A helical surface rich in alanine gives a binder little to grip. Its small side chains offer shallow hydrophobic contact, while the polar and charged groups among them need either partners or access to water. This was the problem posed by a site on an RCK N-terminal domain-containing protein from Nitrobacteraceae, here approached with an 89-residue minibinder. All structures were modelled, and every gain, loss or neutral effect was a computational estimate, not a measurement.

Target sequence, possibly a single domain of the protein: MIVTEVQDQAIAARIALIVGADRFDQLFQAVRFDELDGDILYVYARDEDSAAEMEDEFALHISIVASKILDRQINVVLVLPRQLMKSDL

Starting binder sequence: MSLKERVQRTKDQIVKVANEVLAKSGLSAYQKQVLMFIVFEFFKKEEKPGDIYGFIEELKEKAEKAEDPEFKRALKKFRKRLIELAAAN

Computed backbone of the complex, before any changes:
Amino acid sequence: MIVTEVQDQAIAARIALIVGADRFDQLFQAVRFDELDGDILYVYARDEDSAAEMEDEFALHISIVASKILDRQINVVLVLPRQLMKSDL
Amino acid sequence: MSLKERVQRTKDQIVKVANEVLAKSGLSAYQKQVLMFIVFEFFKKEEKPGDIYGFIEELKEKAEKAEDPEFKRALKKFRKRLIELAAAN
Repeated sequence: MIVTEVQDQAIAARIALIVGADRFDQLFQAVRFDELDGDILYVYARDEDSAAEMEDEFALHISIVASKILDRQINVVLVLPRQLMKSDL
Repeated sequence: MSLKERVQRTKDQIVKVANEVLAKSGLSAYQKQVLMFIVFEFFKKEEKPGDIYGFIEELKEKAEKAEDPEFKRALKKFRKRLIELAAAN
């Protein structure tokens, strides 16, 4: 399923309140919660370093928040740099 | 149009207005998400189109209590736009 713009905004808003201003502004600028393919959530971060750190530190937080908002089971959160986003042409 | 459809149309309009205000703001990524969180929390409570008037009054109180001048300005502008939206419907 494609995550809608409103769903993306709802996930981001909840994540921001969990992680706080400093971490959100550091790592989650321009983030896109883009697609749920099976049980894999594809998330696109601003760059490679942000993607790696976000996946390493916040994958569980993201899966829990996104599972509730999307009403779907999420077992894997894959965070990639935005350069790899197919819809970001 | 059913009550449920009218409530959903109002929600869509509120999200559109919020995004327009945020696009012209000088807010940080985190601050933008705080405003969107306020919107999504209202959506959990909204049962009819007229509930927007209670939300408008709630935003007045939040703007008065906001410490950051840019965030206070964004809340006042958002509230003004919602008053215009309510008057147009």

The starting binder met the target mainly through its second helix. Along that helix, Ala29 lay against target Phe24, Tyr30 and Gln33 covered the area around target Ala16 and Phe24, Phe37 touched target Leu17, and Phe40 rested on target Val6, Gln9 and Ala10. From the first helix, Asn19 hydrogen-bonded to target Gln9. Each design was made by mutating the incumbent, the best binder up to that point, and was compared with it.

Swapping in Phe37Met gave a binder predicted to be weaker. The binder's phenylalanine had packed against target Leu17, and the methionine variant could not be placed confidently on the target. Methionine is also hydrophobic, but its flexible chain may have been a poor substitute for a broad, rigid ring. The starting design remained the incumbent.

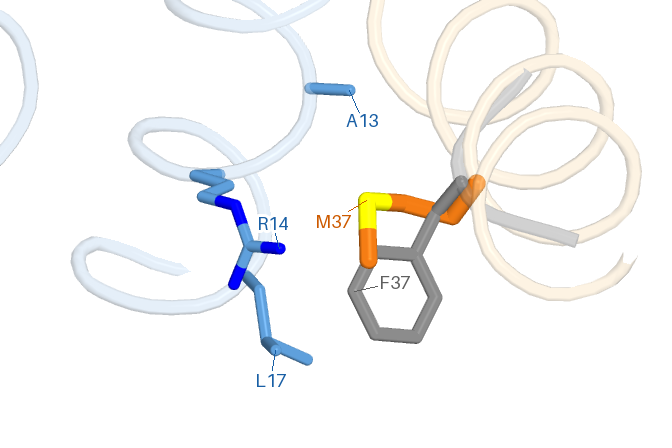
Phe37Met near target Ala13, Arg14 and Leu17, with the old side chain in gray, the new one in orange and target residues in blue. Each close-up shows one of several predicted models, with close polar atoms joined by dashes; the text follows the consensus of the predictions, so the two can differ.

Against the incumbent, Ala29Val was also predicted to be weaker, and was dropped. The alanine's methyl group had sat against target Phe24, and with valine there was no reliable pose. A side chain that branches close to the backbone may have crowded this contact, and valine is also less favorable in a helix.

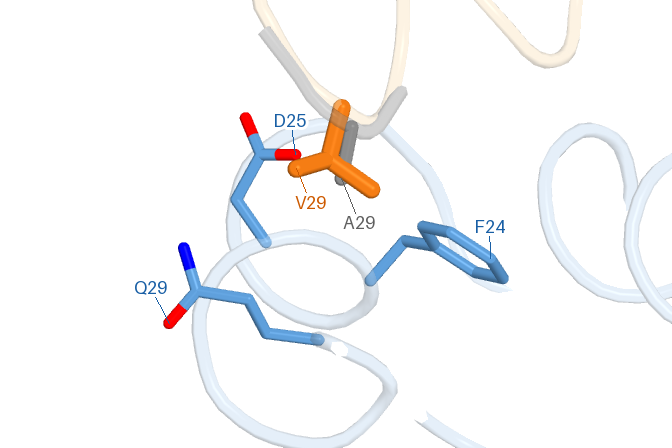
Ala29Val beside target Phe24, Asp25 and Gln29.

Relative to the incumbent, Gln33Leu with Met36Asn made the predicted interaction much weaker. Binder Gln33 had packed on target Ala12, Ala13, Ala16 and Phe24 and hydrogen-bonded to the backbone of Ala13, whereas Met36 only grazed target Gln9 and Ala13. Leucine cannot make that hydrogen bond, a plausible cause, but the pose was uncertain and the mutations were not tested separately. Neither was kept.

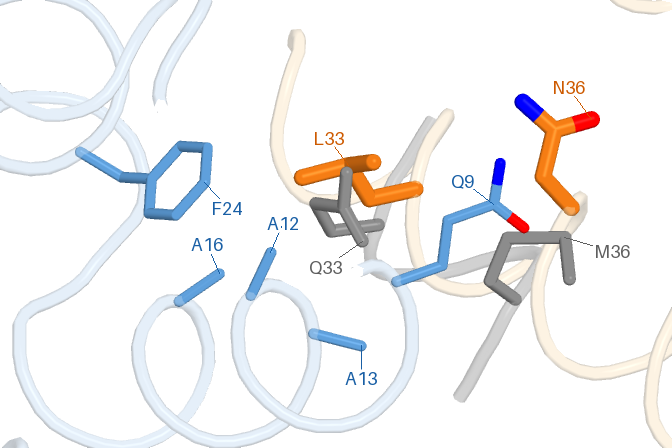
Gln33Leu and Met36Asn with target Gln9, Ala12, Ala13, Ala16 and Phe24.

With the incumbent as the baseline, Gln8Glu, Thr10Leu and Lys76Glu together left predicted affinity about level. These positions, in the binder's first and fourth helices, had no persistent contact with the target before or after, which fitted the neutral result. The incumbent stayed.

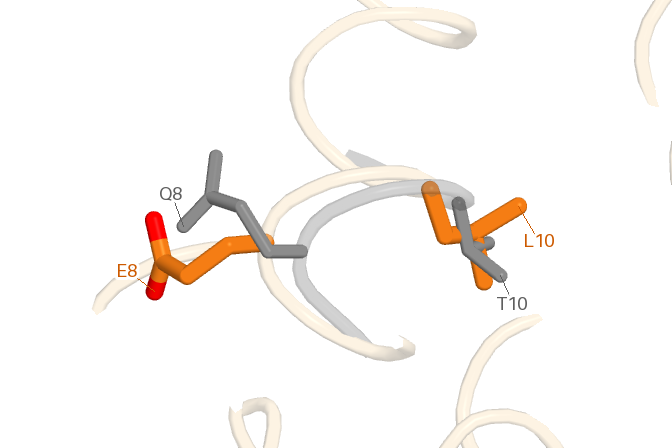
Gln8Glu and Thr10Leu, with no target residue close enough to draw.

Swapping in Gln33Asn produced a much stronger binder in the prediction. Asparagine retained the hydrogen bond to the target's Ala13 backbone and the packing on Ala12, Ala13 and Phe24, while giving up Ala16. One turn along the binder helix, Phe37 gained contact with target Ala13 and Arg14. The same amide on a shorter side chain probably let the helix settle more closely against this shallow surface. This design became the incumbent.

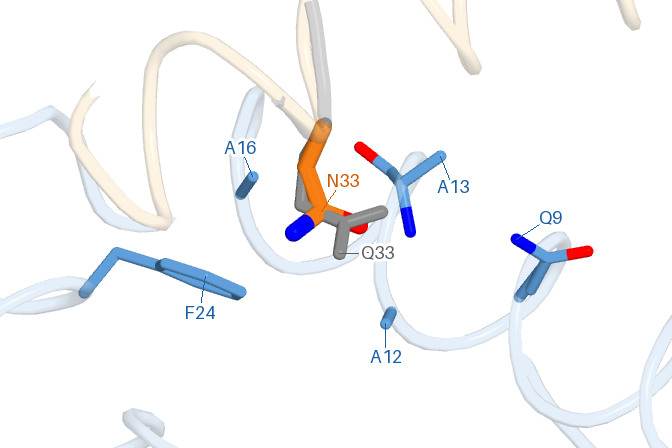
Gln33Asn among target Gln9, Ala12, Ala13, Ala16 and Phe24.

Tyr30Ser plus Lys44Pro, set against the new incumbent, was predicted to be far weaker and was discarded. Binder Tyr30 had spread over target Ala16, Gly20, Ala21 and Phe24, with a backbone hydrogen bond to Asp25, and Lys44 had been near the like-charged target Arg14. Serine could not cover the ring's area, and proline tends to disrupt helices. Either might explain why no dependable pose emerged.

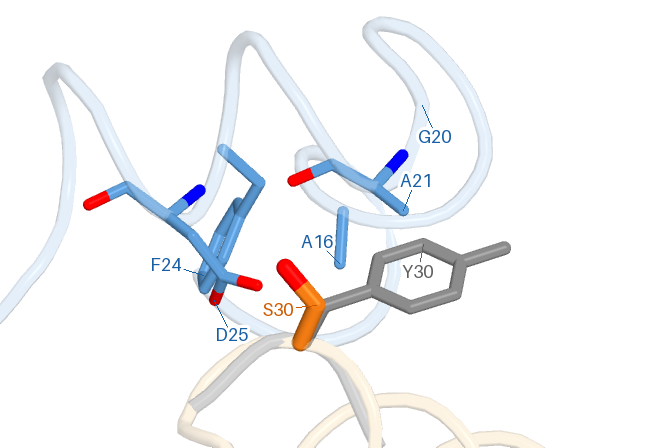
Tyr30Ser, overlaid on the incumbent's pose, with target Ala16, Gly20, Ala21, Phe24 and Asp25.

Relative to the incumbent, Val34Leu with Phe40Met greatly weakened the modelled interaction. Binder Val34 had only brushed target Leu17, while Phe40 had covered target Val6, Gln9 and Ala10. The variant's placement was uncertain and it was not retained. Losing the flat ring may have cost packing, although added bulk at position 34 could also have interfered.

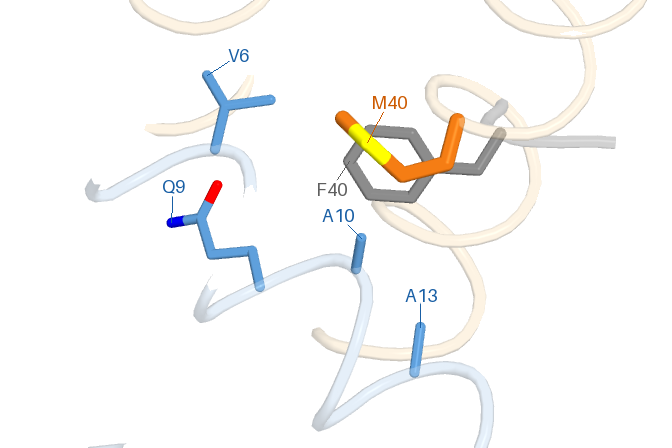
Phe40Met near target Val6, Gln9, Ala10 and Ala13.

Taking the incumbent as the baseline, Phe37Ala with Phe40Trp sharply lowered predicted affinity. In the binder, Ala37 still touched target Ala13 and Leu17 but no longer reached Arg14, and Trp40 kept target Val6 and Ala10 but lost Gln9. Enlarging one side chain apparently did not compensate for shrinking the other, and both phenylalanines stayed.

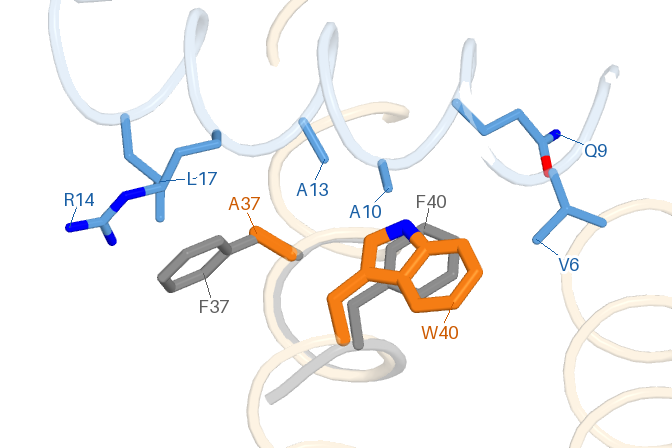
Phe37Ala and Phe40Trp facing target Val6, Gln9, Ala10, Ala13, Arg14 and Leu17.

With Asn19His and Asn33Val swapped in, the binder was predicted to be much weaker. Both asparagines had made hydrogen bonds, Asn19 to target Gln9 and Asn33 to the target's Ala13 backbone. Valine has no polar side-chain group, and histidine presents its donors and acceptors in a different geometry. Without a trustworthy pose, neither could be singled out, and the pair was dropped.

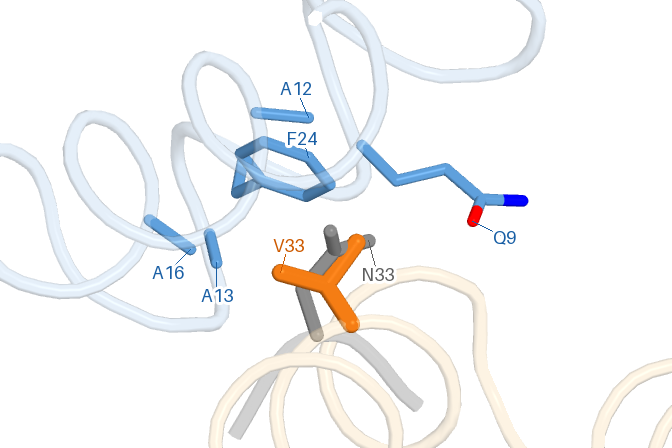
Asn33Val with target Gln9, Ala12, Ala13, Ala16 and Phe24.

Asn33Val paired with Phe40Ser likewise came out far weaker than the incumbent in the prediction, and was set aside. It removed both the amide that bonded to the target's Ala13 backbone and the ring that lay over target Val6, Gln9 and Ala10. No clear binding mode remained. The result suggested again that position 33 needed its amide, but losing Phe40 might have been enough.

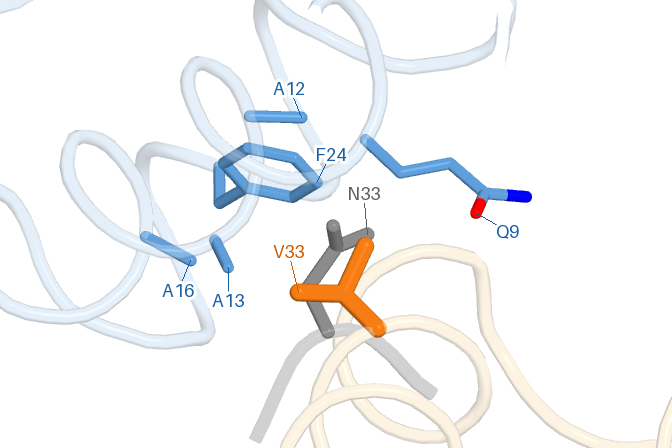
Asn33Val beside target Ala12, Ala13, Ala16 and Phe24.

Relative to the incumbent, Tyr30Phe with Met36Glu made the computed interaction much weaker, with no secure pose. Phenylalanine preserved the ring that had packed around target Ala21 and Phe24 but lacked the hydroxyl. The binder's hydrogen bond to target Asp25 had involved the backbone, so the missing hydroxyl was not an obvious explanation. Glutamate, meanwhile, introduced a charge where methionine had skimmed target Gln9 and Ala13, possibly at a desolvation cost. Neither was carried forward.

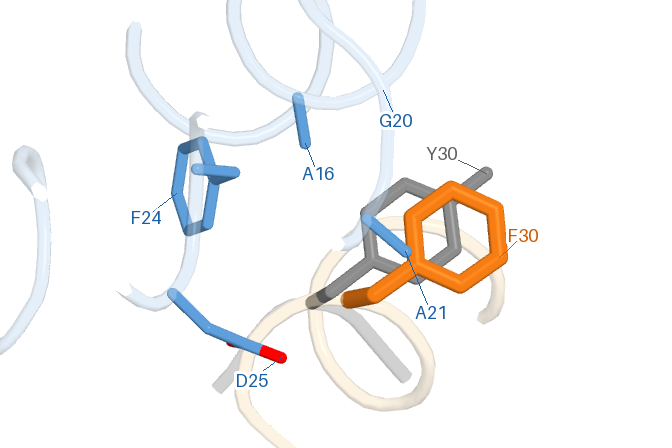
Tyr30Phe, overlaid on the incumbent's pose, with target Ala16, Gly20, Ala21, Phe24 and Asp25.

From the same baseline, Met36Gln with Phe40Tyr lowered predicted affinity by a large margin and was not adopted. Both mutations added polar groups to binder side chains that had faced the target around Gln9, Met36 loosely and Phe40 closely. Partly burying an amide or a hydroxyl without a partner could have been costly, though the pose was too uncertain to show this.

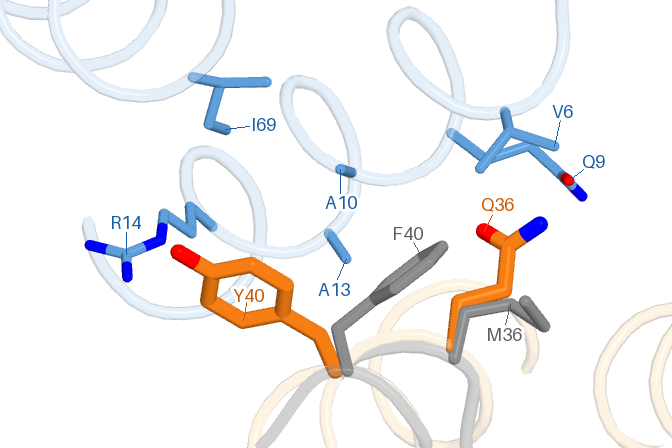
Met36Gln and Phe40Tyr, overlaid on the incumbent's pose, with target Val6, Gln9, Ala10, Ala13, Arg14 and Ile69.

Swapping in Lys44Glu and Gly50Glu yielded a binder predicted to be stronger. Binder Lys44 had put a positive charge close to target Arg14, and the glutamate formed a salt bridge with that arginine instead. Position 50, in the third helix, made no lasting target contact as either residue. Turning repulsion into attraction was the likelier explanation, although replacing glycine might also have steadied the helix. Both mutations entered the incumbent.

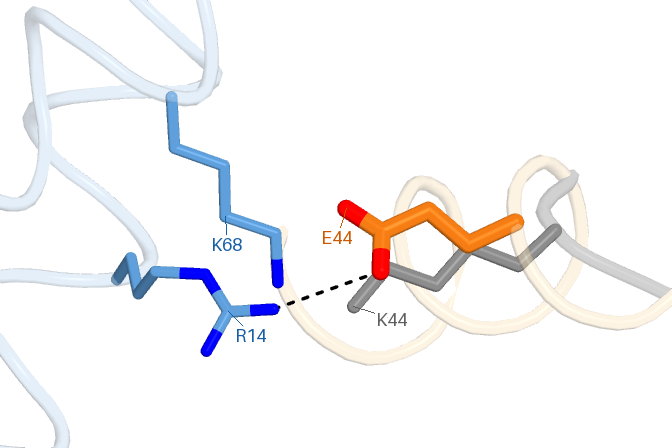
Lys44Glu with target Arg14 and Lys68.

Against that incumbent, Gly26Asn plus Glu46Met was predicted to be stronger, and both were carried forward. The two positions lay in binder loops and had no stable contact with the target before or after. The contacts therefore did not explain the gain.

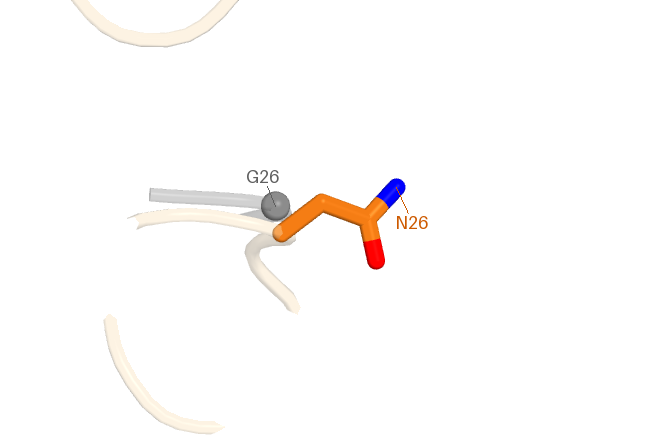
Gly26Asn, with no target residue near enough to be shown.

Relative to the updated incumbent, Met36His weakened the predicted interaction. Methionine had lightly touched target Gln9 and Ala13. Histidine packed more fully on Gln9, but the neighboring binder residue Phe37 lost its contact with target Ala13. The rigid, polar ring may have nudged the helix out of its fit, so that a local contact came at a neighbor's expense. Methionine was retained.

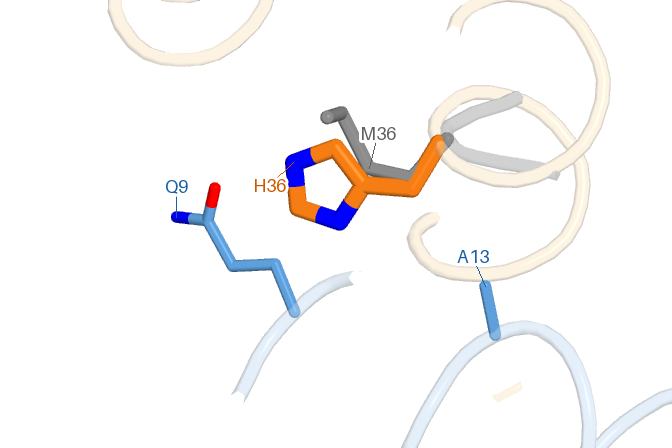
Met36His next to target Gln9 and Ala13.

With the incumbent as the baseline, Ala29Tyr and Tyr30Lys together cut predicted affinity severely. Both original binder residues had packed on target Phe24 and made backbone hydrogen bonds to Asp25. The variant, which had no convincing pose and was dropped, put a large ring where a methyl group had fitted and a charged chain where a ring had covered a largely nonpolar patch. Either could have spoiled the fit.

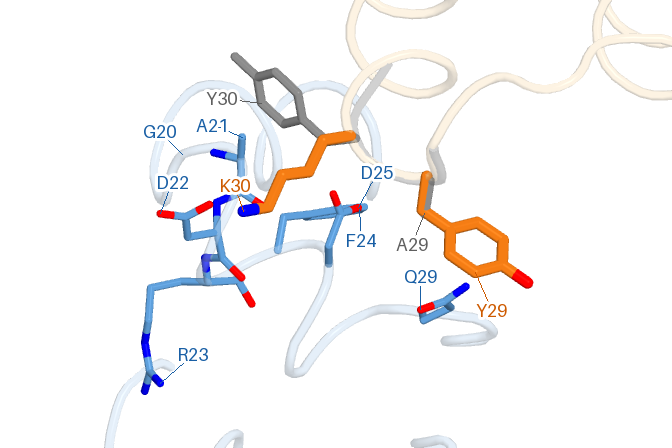
Ala29Tyr and Tyr30Lys, overlaid on the incumbent's pose, with target Gly20, Ala21, Phe24, Asp25 and Gln29.

Swapping in Tyr30Phe and Phe40Leu left the binder much weaker by prediction, and its position on the target unresolved. Leucine offered less flat surface to target Val6, Gln9 and Ala10 than phenylalanine had. Tyr30Phe, on the patch by target Phe24, had now appeared in two poor designs, but each time with a second interface mutation, so its own cost stayed unknown. The incumbent was unchanged.

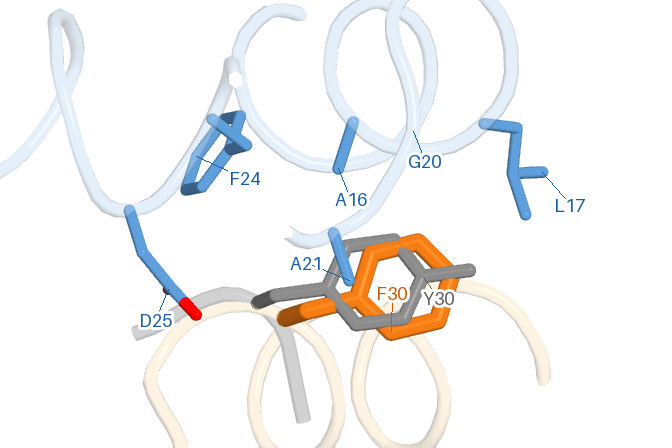
Tyr30Phe with target Ala16, Leu17, Gly20, Ala21, Phe24 and Asp25.

Val15Ile, Tyr53Glu and Lys60Glu together were predicted to bind more strongly than the incumbent. In the binder's first helix, Val15 had just reached target Val6 and Gln9, whereas the slightly longer isoleucine packed properly on Val6. Positions 53 and 60, in the third helix, had no sustained target contact in either form. The added hydrophobic packing was a plausible contributor, though it was not isolated. All three were kept.

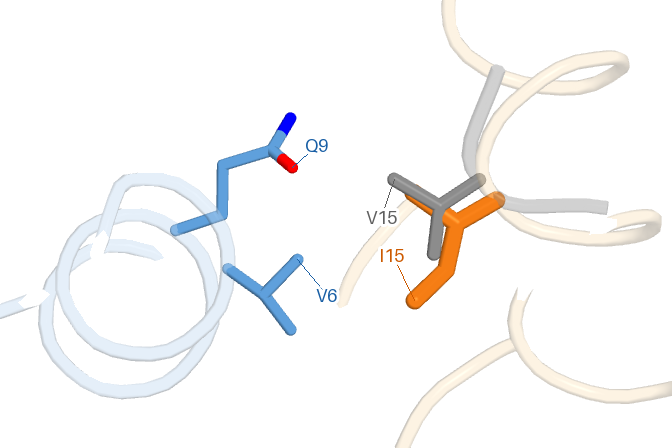
Val15Ile beside target Val6 and Gln9.

That design was the best overall, with a confidently modelled interface and far stronger predicted binding than the start. It carried Val15Ile, Gly26Asn, Gln33Asn, Lys44Glu, Glu46Met, Gly50Glu, Tyr53Glu and Lys60Glu. In its model, the salt bridge to target Arg14 came from binder Glu41 rather than Glu44, suggesting that an acidic neighborhood mattered more than one particular pairing.

Final binder sequence: MSLKERVQRTKDQIIKVANEVLAKSNLSAYQKNVLMFIVFEFFEKMEKPEDIEGFIEELEEKAEKAEDPEFKRALKKFRKRLIELAAAN

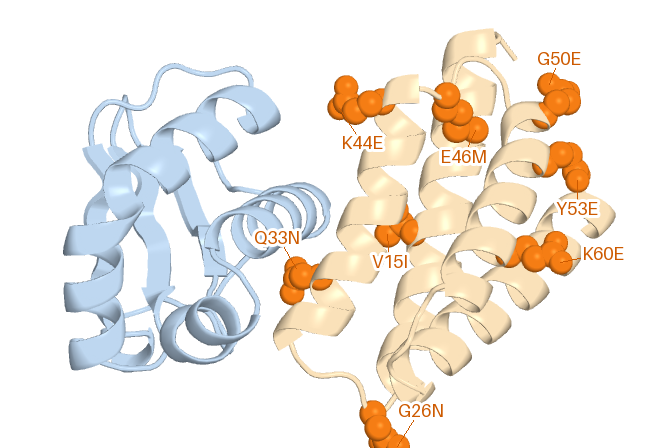
The final complex, with the target in pale blue, the binder in pale orange and the side chains that differ from the start as orange spheres.

Taken together, the predictions favored a binder helix that lay close to the target's alanine-rich face. The clearest preference was for a short amide, Asn33, hydrogen-bonded to the target's Ala13 backbone. Around it, they favored a small Ala29 against target Phe24, Tyr30 over target Ala16, Gly20, Ala21 and Phe24, Phe37 on target Ala13, Arg14 and Leu17, and Phe40 on target Val6, Gln9 and Ala10. At the edges, the best model had binder Ile15 on target Val6, Asn19 bonded to target Gln9, and acidic side chains near target Arg14.

The predictions argued against more bulk at binder position 29, a nonpolar residue at 33, polar or charged replacements for Met36, a positive charge facing target Arg14, and any of the tested substitutes for Tyr30, Phe37 or Phe40. Only Ala29Val, Gln33Asn, Met36His and Phe37Met were tested alone, so the remaining preferences rested on combined mutations and modelled contacts and were less certain.